# A nanobody against a bacterial MmcQ-like protein

The target was an MmcQ-like protein from bacteria. Its site was mostly helical, with hydrophobic side chains among acidic and amide ones. All structures and binding effects described here were predicted by computation, and none was measured.

Target sequence: MTKRQLINYCLEHYDCILDYPFDEVTAVMKLTANQKMFALIAERNESVYINLKCNPDEALILRDQFGCITEGYHMNKKHWNTVIQDGDVPFELVQTMMDNSYDLVKPKMKK

Starting nanobody: EVQLVESGGGLVQAGGSLRLSCVASGIIIRLNVMAWYRQPPGNERDWVATIIGERTSYADSVKGRFTVSRDNAKNTLYLQMNSLEPEDTATYYCWDYKNKIWGQGTLVTVSS

Residues are numbered sequentially along each chain, without an antibody scheme.

The site comprised two stretches of the target, Asn55 to Phe66 and roughly Pro90 to Asn100. The nanobody's CDR1 and CDR3 loops gathered around target Gln65 and Phe66, its CDR2 spanned both stretches, and its framework residues Tyr37 and Trp47 lay against target Glu92.

## The loops over target Leu62, Phe66 and Thr96

Arginine in place of Ile52, with glutamine in place of Lys98, was predicted to impair binding severely. Ile52 had rested on target Glu58, Leu62 and Thr96, and Lys98 had formed a salt bridge with target Asp64. The mutant could not be placed reliably, perhaps because it put a charge into a partly hydrophobic spot while removing one that had a partner.

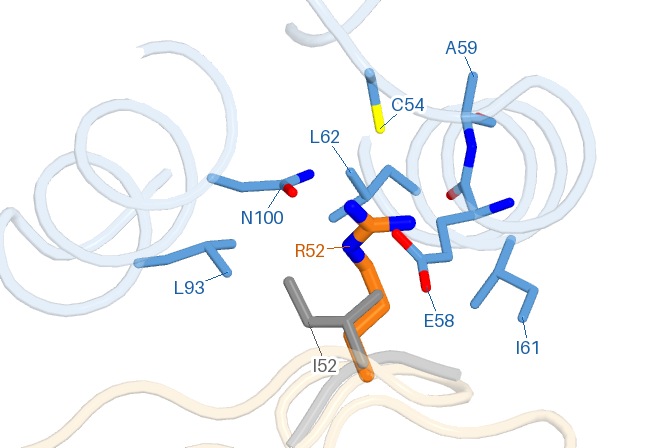
Arginine (orange) in place of Ile52 (gray), overlaid on the earlier pose, with target Glu58, Leu62 and Leu93 in blue. Only one of the repeated predictions is pictured each time, with dashes for its possible hydrogen bonds; some don't hold up in repeat predictions, and the text doesn't count them.

With tyrosine in place of Asn32, leucine in place of Val33 and valine in place of Ile52, predicted affinity fell. Asn32 had touched target Gln65, while Val33 had hydrogen-bonded to that residue through the backbone and leaned on target Phe66. Resizing these side chains may have spoiled the fit, but the new contacts were uncertain.

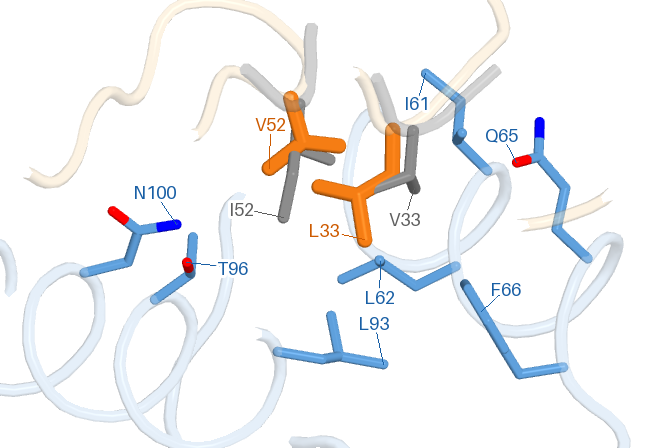
Leucine in place of Val33 and valine in place of Ile52, near target Leu62, Gln65 and Phe66.

Methionine in place of Val33, with arginine in place of Lys100, was predicted to be harmful. No dependable binding geometry emerged. Since the nanobody's Lys100 had made no lasting contact, the likelier cause was the longer side chain beside target Phe66.

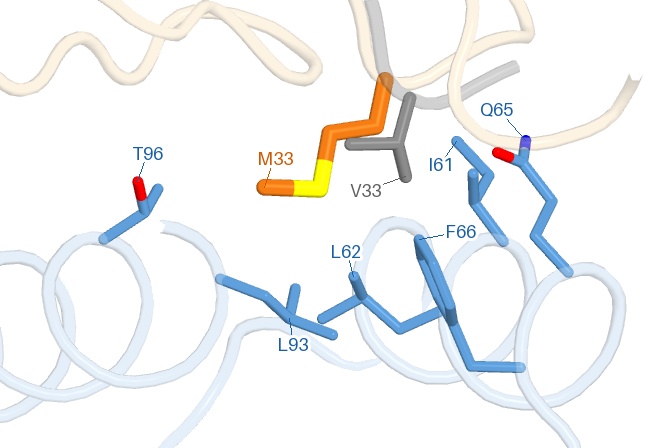
Methionine in place of Val33, near target Leu62, Gln65 and Phe66.

Proline in place of Val33 and histidine in place of Ser57 lowered predicted affinity. Proline has no amide hydrogen and could have disturbed the backbone bond to target Gln65. Ser57 had touched target Thr96 and hydrogen-bonded to target Asp99, and the model was too uncertain to show what replaced those contacts.

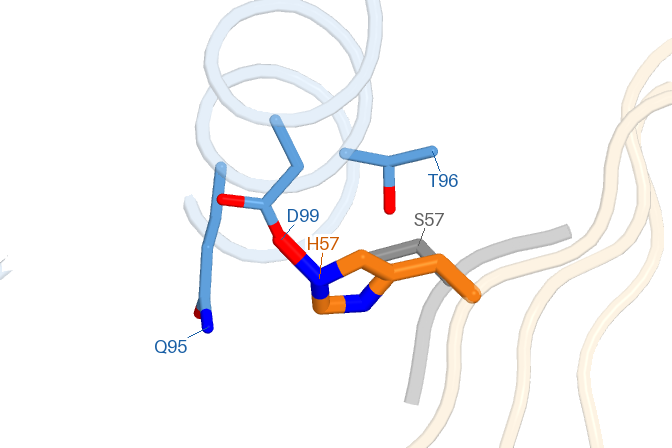
Histidine in place of Ser57, beside target Gln95, Thr96 and Asp99.

A mutant with aspartate in place of Glu54, arginine in place of Ser57 and leucine in place of Tyr97 was predicted to impair binding. Besides the serine's contacts, it put at risk Glu54's backbone bond to target Glu58 and Tyr97's ring packing against target Phe66 and Pro90. Its position was unresolved, so the cause stayed open.

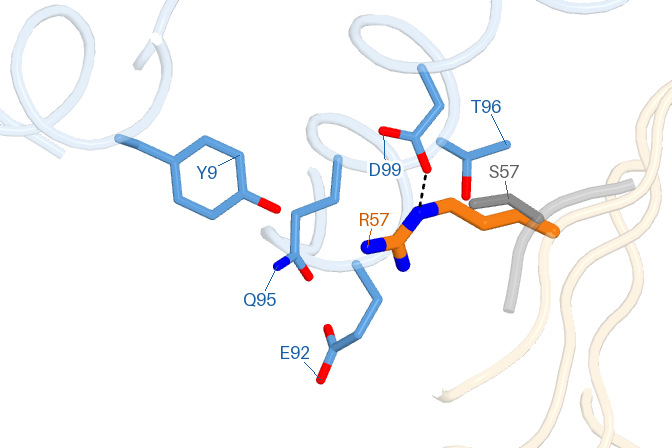
Arginine in place of Ser57, near target Glu92, Thr96 and Asp99.

Asparagine in place of Thr50, tyrosine in place of Lys98 and methionine in place of Lys100 sent predicted affinity sharply down. Thr50 had lain against target Thr96, and tyrosine could not reproduce Lys98's salt bridge to target Asp64. Removing two positive charges near an acidic site may have hurt, though no trustworthy complex was available to check.

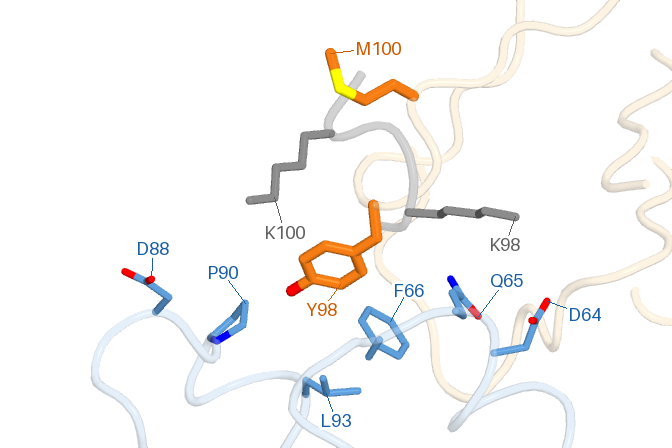
Tyrosine in place of Lys98 and methionine in place of Lys100, with target Asp64, Gln65 and Phe66.

## CDR1 at target Gln65, and the CDR2 edge

With asparagine in place of both Leu31 and Ser57, predicted affinity rose, and this mutant replaced the start as the best design so far. Asn31 kept the backbone bond to target Gln65 and added packing against target Ile61. Asn57 stayed on target Thr96 but hydrogen-bonded to target Asn100 instead of Asp99, plausibly through its longer reach. These gains apparently outweighed three losses: Asn32's packing, Glu54's backbone bond and Lys98's salt bridge.

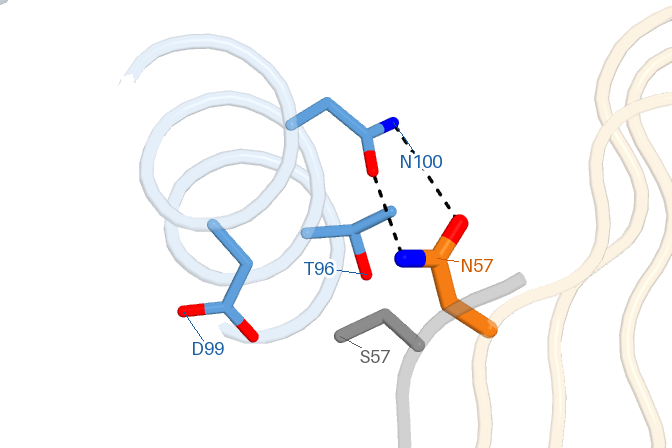
Asparagine in place of Ser57, with target Thr96, Asp99 and Asn100.

On that design, threonine in place of Asn31 and glutamine in place of Asn32 were predicted to be harmful. Gln32 gained a hydrogen bond to target Gln65, and salt bridges returned from Arg55 to target Asp103 and from Lys98 to target Asp64. However, position 31 lost its packing against target Ile61, as did Arg55 against target Glu58. Packing may have been worth more here than extra polar links.

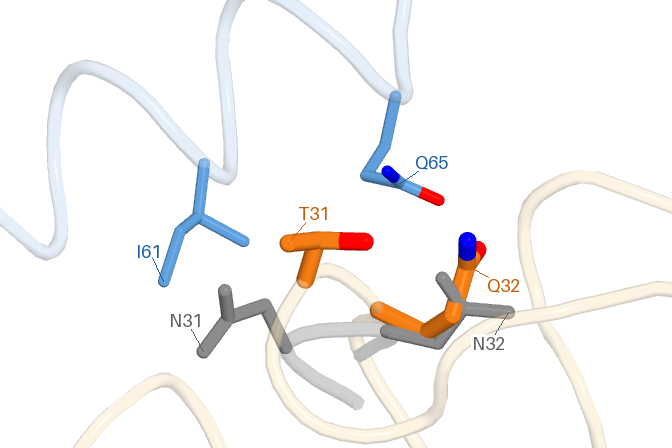
Threonine in place of Asn31 and glutamine in place of Asn32, beside target Ile61 and Gln65.

Arginine in place of Asn31, proline in place of Val33 and threonine in place of Arg55 caused a large fall in predicted affinity. The mutant had no convincing placement. Both CDR1 residues had made backbone bonds to target Gln65, and Arg55 had lain along target Glu58 and Asn100, pairing with the glutamate as a short, neutral threonine could not.

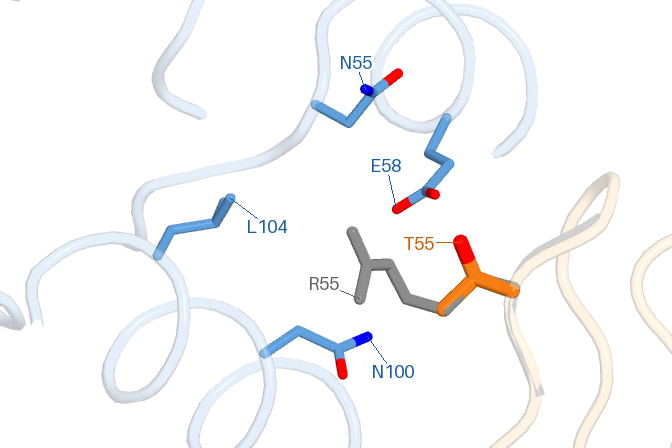
Threonine in place of Arg55, overlaid on the earlier pose, with target Asn55, Glu58 and Asn100.

Glutamine in place of Val33, isoleucine in place of Gly53 and asparagine in place of Lys98 were predicted to be very harmful. Gly53 had only grazed target Ile61, and Lys98 had rested on target Gln65. The new arrangement was unclear, but a polar amide probably suited target Phe66 less well than valine had.

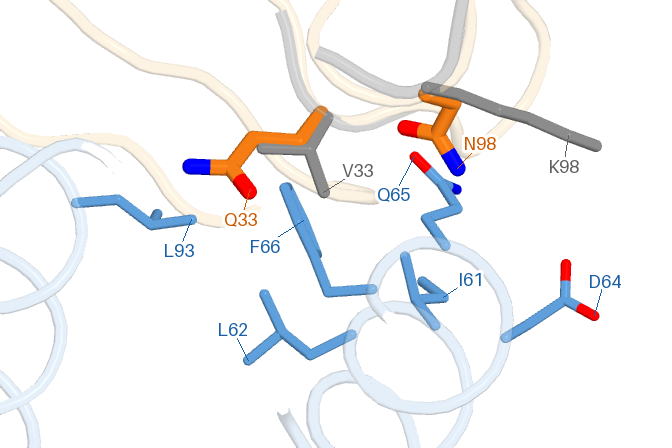
Glutamine in place of Val33 and asparagine in place of Lys98, overlaid on the earlier pose, with target Asp64, Gln65 and Phe66.

## CDR2 across the helices, and the CDR3 flank

Aspartate in place of Asn32, with methionine in place of Thr50, was predicted to improve binding, and both were kept. Position 32 still only brushed target Gln65. Thr50 had by then been in marginal contact with target Thr96, whereas methionine reached target Glu92, Leu93 and Thr96, suggesting that it filled spare room. The nanobody's Tyr37 regained its hold on target Glu92, and Asn57 moved its hydrogen bond to target Thr96.

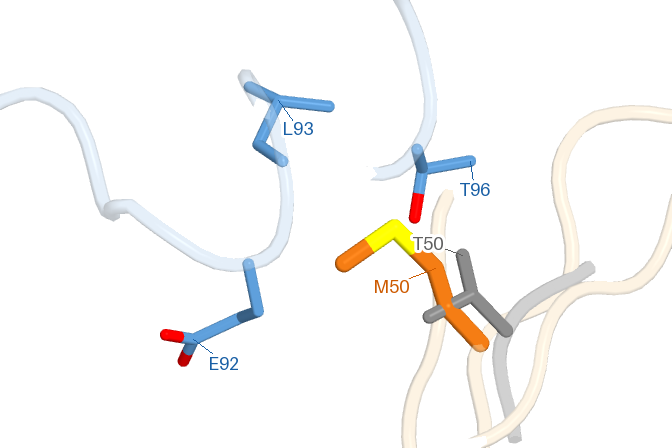
Methionine in place of Thr50, with target Glu92, Leu93 and Thr96.

Glutamine in place of Gly53 and arginine in place of Tyr58 raised predicted affinity and joined the best design so far. Gln53 supplied a side chain to cover target Ile61, although Arg55 lost its packing against target Glu58. Neither residue at position 58 held a steady contact, so the glutamine was the more evident contributor, though it was not tested alone.

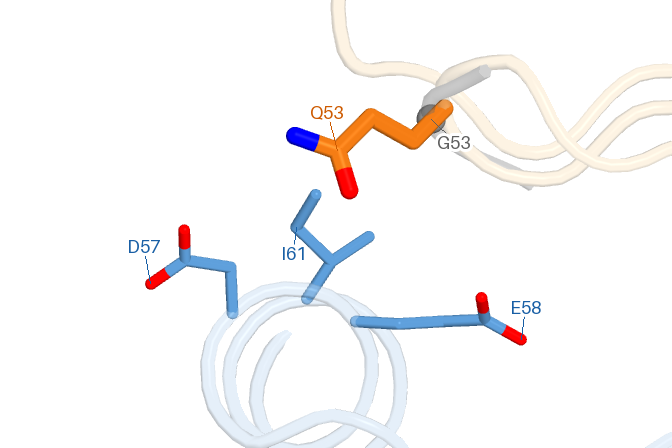
Glutamine in place of Gly53, beside target Asp57, Glu58 and Ile61.

Phenylalanine in place of Tyr97 and arginine in place of Lys100 left predicted affinity about level and were not adopted. The ring still sat against target Phe66 and Pro90, so its hydroxyl seemed dispensable. The arginine, like the lysine, found no lasting partner.

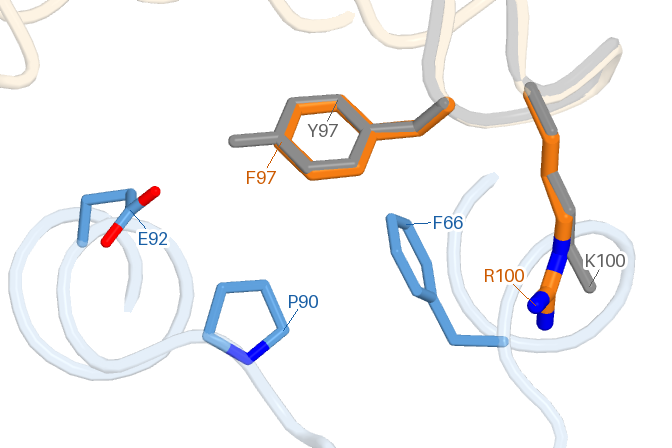
Phenylalanine in place of Tyr97 and arginine in place of Lys100, with target Phe66, Pro90 and Glu92.

With alanine in place of Gln53 and glutamine in place of Arg55, predicted affinity fell. Alanine merely skimmed target Glu58 and Ile61. Gln55 still touched target Asn100 but lacked arginine's hydrogen bond to it and the salt bridge to target Glu58. Renewed packing of Asn31 against target Ile61 apparently did not compensate.

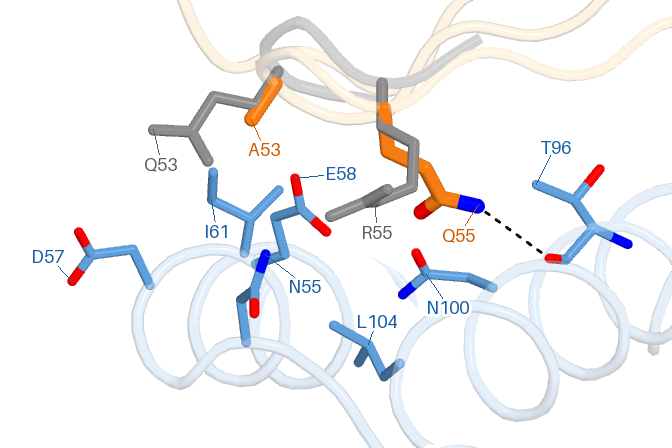
Alanine in place of Gln53 and glutamine in place of Arg55, near target Glu58, Ile61 and Asn100.

Tyrosine in place of Trp95, with arginine in place of Lys100, was predicted to be harmless but offered no gain, and the pair was set aside. Neither position engaged the target consistently before or after, which probably explained the tolerance.

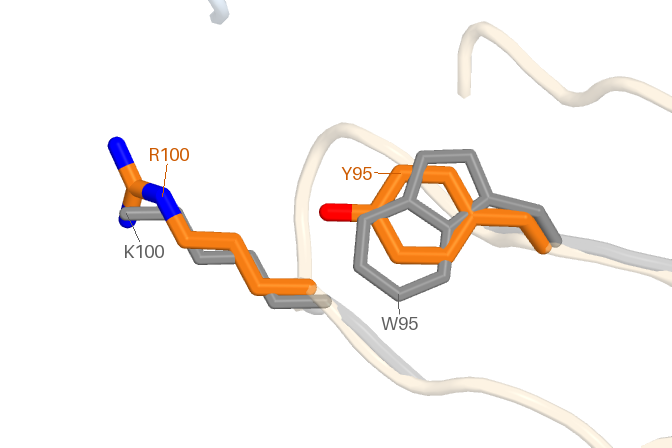
Tyrosine in place of Trp95 and arginine in place of Lys100, with no target residue near enough to draw.

Histidine in place of Met50, leucine in place of Gln53 and phenylalanine in place of Tyr97 were together predicted to be helpful, and all were carried forward. His50 kept the packing against target Glu92 and Leu93, and its polar ring could also serve the new hydrogen bond to target Thr96. Leu53 spread over target Asp57, Glu58 and Ile61, while Phe97 preserved the tyrosine's contacts. Elsewhere, Asn31 reached target Ile61, Ile52 met target Leu93 and Arg55 hydrogen-bonded to target Asn55, although Tyr37 let go of target Glu92 and Asn57 lost a bond to target Asp99. Since Phe97 had appeared in a neutral mutant, the CDR2 changes were the likelier source of the gain.

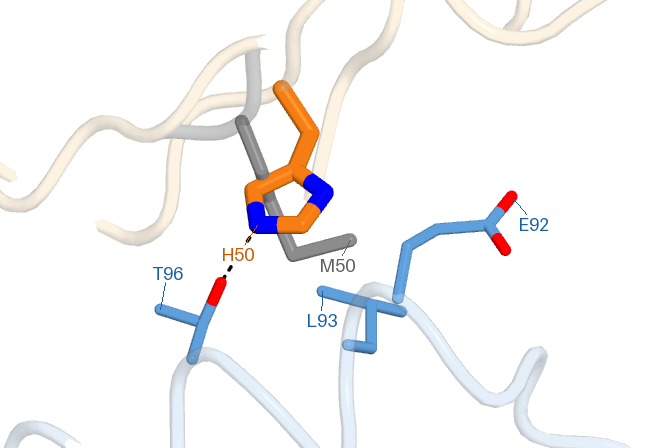
Histidine in place of Met50, with target Glu92, Leu93 and Thr96.

## CDR1 and CDR3 around target Phe66

Isoleucine in place of Val33, histidine in place of Arg55 and glycine in place of Lys98 were predicted to impair binding greatly. Ile33 touched more than valine had, adding target Ile61, Leu62 and Gln65 to its packing, but Ile52 lost target Leu62. His55 hydrogen-bonded to target Glu58, and Gly98 made a backbone bond to target Gln65. These probably could not replace the lost salt bridges to target Glu58 and Asp64, both present in the best design so far.

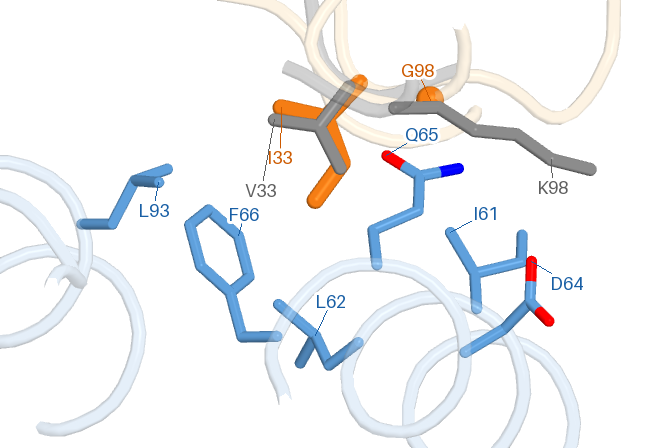
Isoleucine in place of Val33 and glycine in place of Lys98, near target Leu62, Asp64, Gln65 and Phe66.

With glutamate in place of both Asp32 and Phe97, predicted affinity fell steeply. Position 32 remained peripheral, while Glu97 still touched target Phe66 but lost target Pro90. Asn31, Val33 and Ile52 also came away from target Ile61, Phe66 and Leu62, respectively. A carboxylate on this hydrophobic patch may have loosened the wider interface.

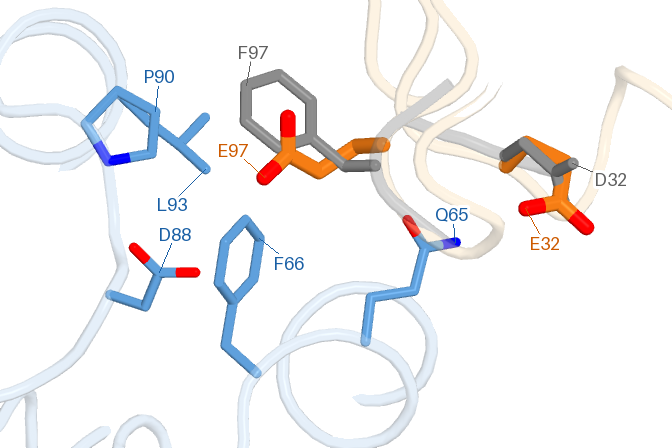
Glutamate in place of Asp32 and Phe97, near target Gln65, Phe66 and Pro90.

## The whole interface

The best design overall carried Asn31, Asp32, His50, Leu53, Asn57, Arg58 and Phe97. Its predicted affinity was far above that of the start, and its interface was modelled with confidence.

Final nanobody: EVQLVESGGGLVQAGGSLRLSCVASGIIIRNDVMAWYRQPPGNERDWVAHIILERTNRADSVKGRFTVSRDNAKNTLYLQMNSLEPEDTATYYCWDFKNKIWGQGTLVTVSS

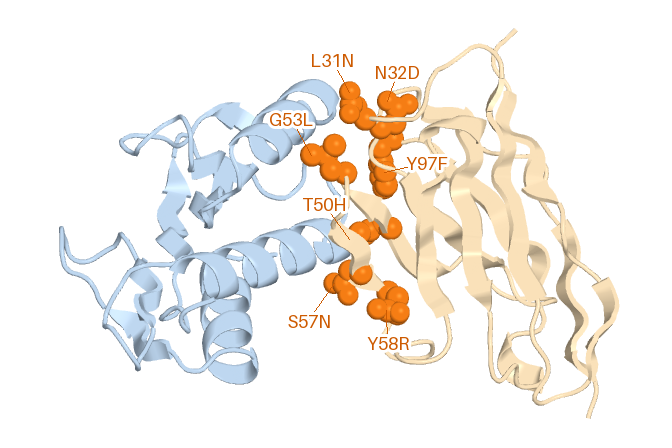
The final complex, with the target pale blue, the nanobody pale orange and the side chains that differ from the start as orange spheres.

The predictions favored a nanobody whose CDR2 covered both helical stretches. That meant a sizeable side chain at position 50, histidine or methionine, against target Glu92, Leu93 and Thr96, isoleucine at 52 against target Leu62, and leucine or glutamine at 53 over target Ile61. Asparagines at 31 and 57 suited target Ile61 and Thr96, and Trp47 stayed on target Glu92. Around target Gln65 and Phe66, the models favored CDR1 backbone hydrogen bonds, a compact valine at 33 and an aromatic ring at 97. Long, positive side chains at 55 and 98 matched target Glu58 and Asp64.

The predictions argued against putting charge on the hydrophobic patches or giving up those two basic residues. Every mutant that replaced the nanobody's Val33, Ile52, Arg55 or Lys98, or removed the ring at 97, lost predicted affinity, although each carried other changes too. Conservative changes at its positions 95 and 100, which lacked steady contacts, made little difference.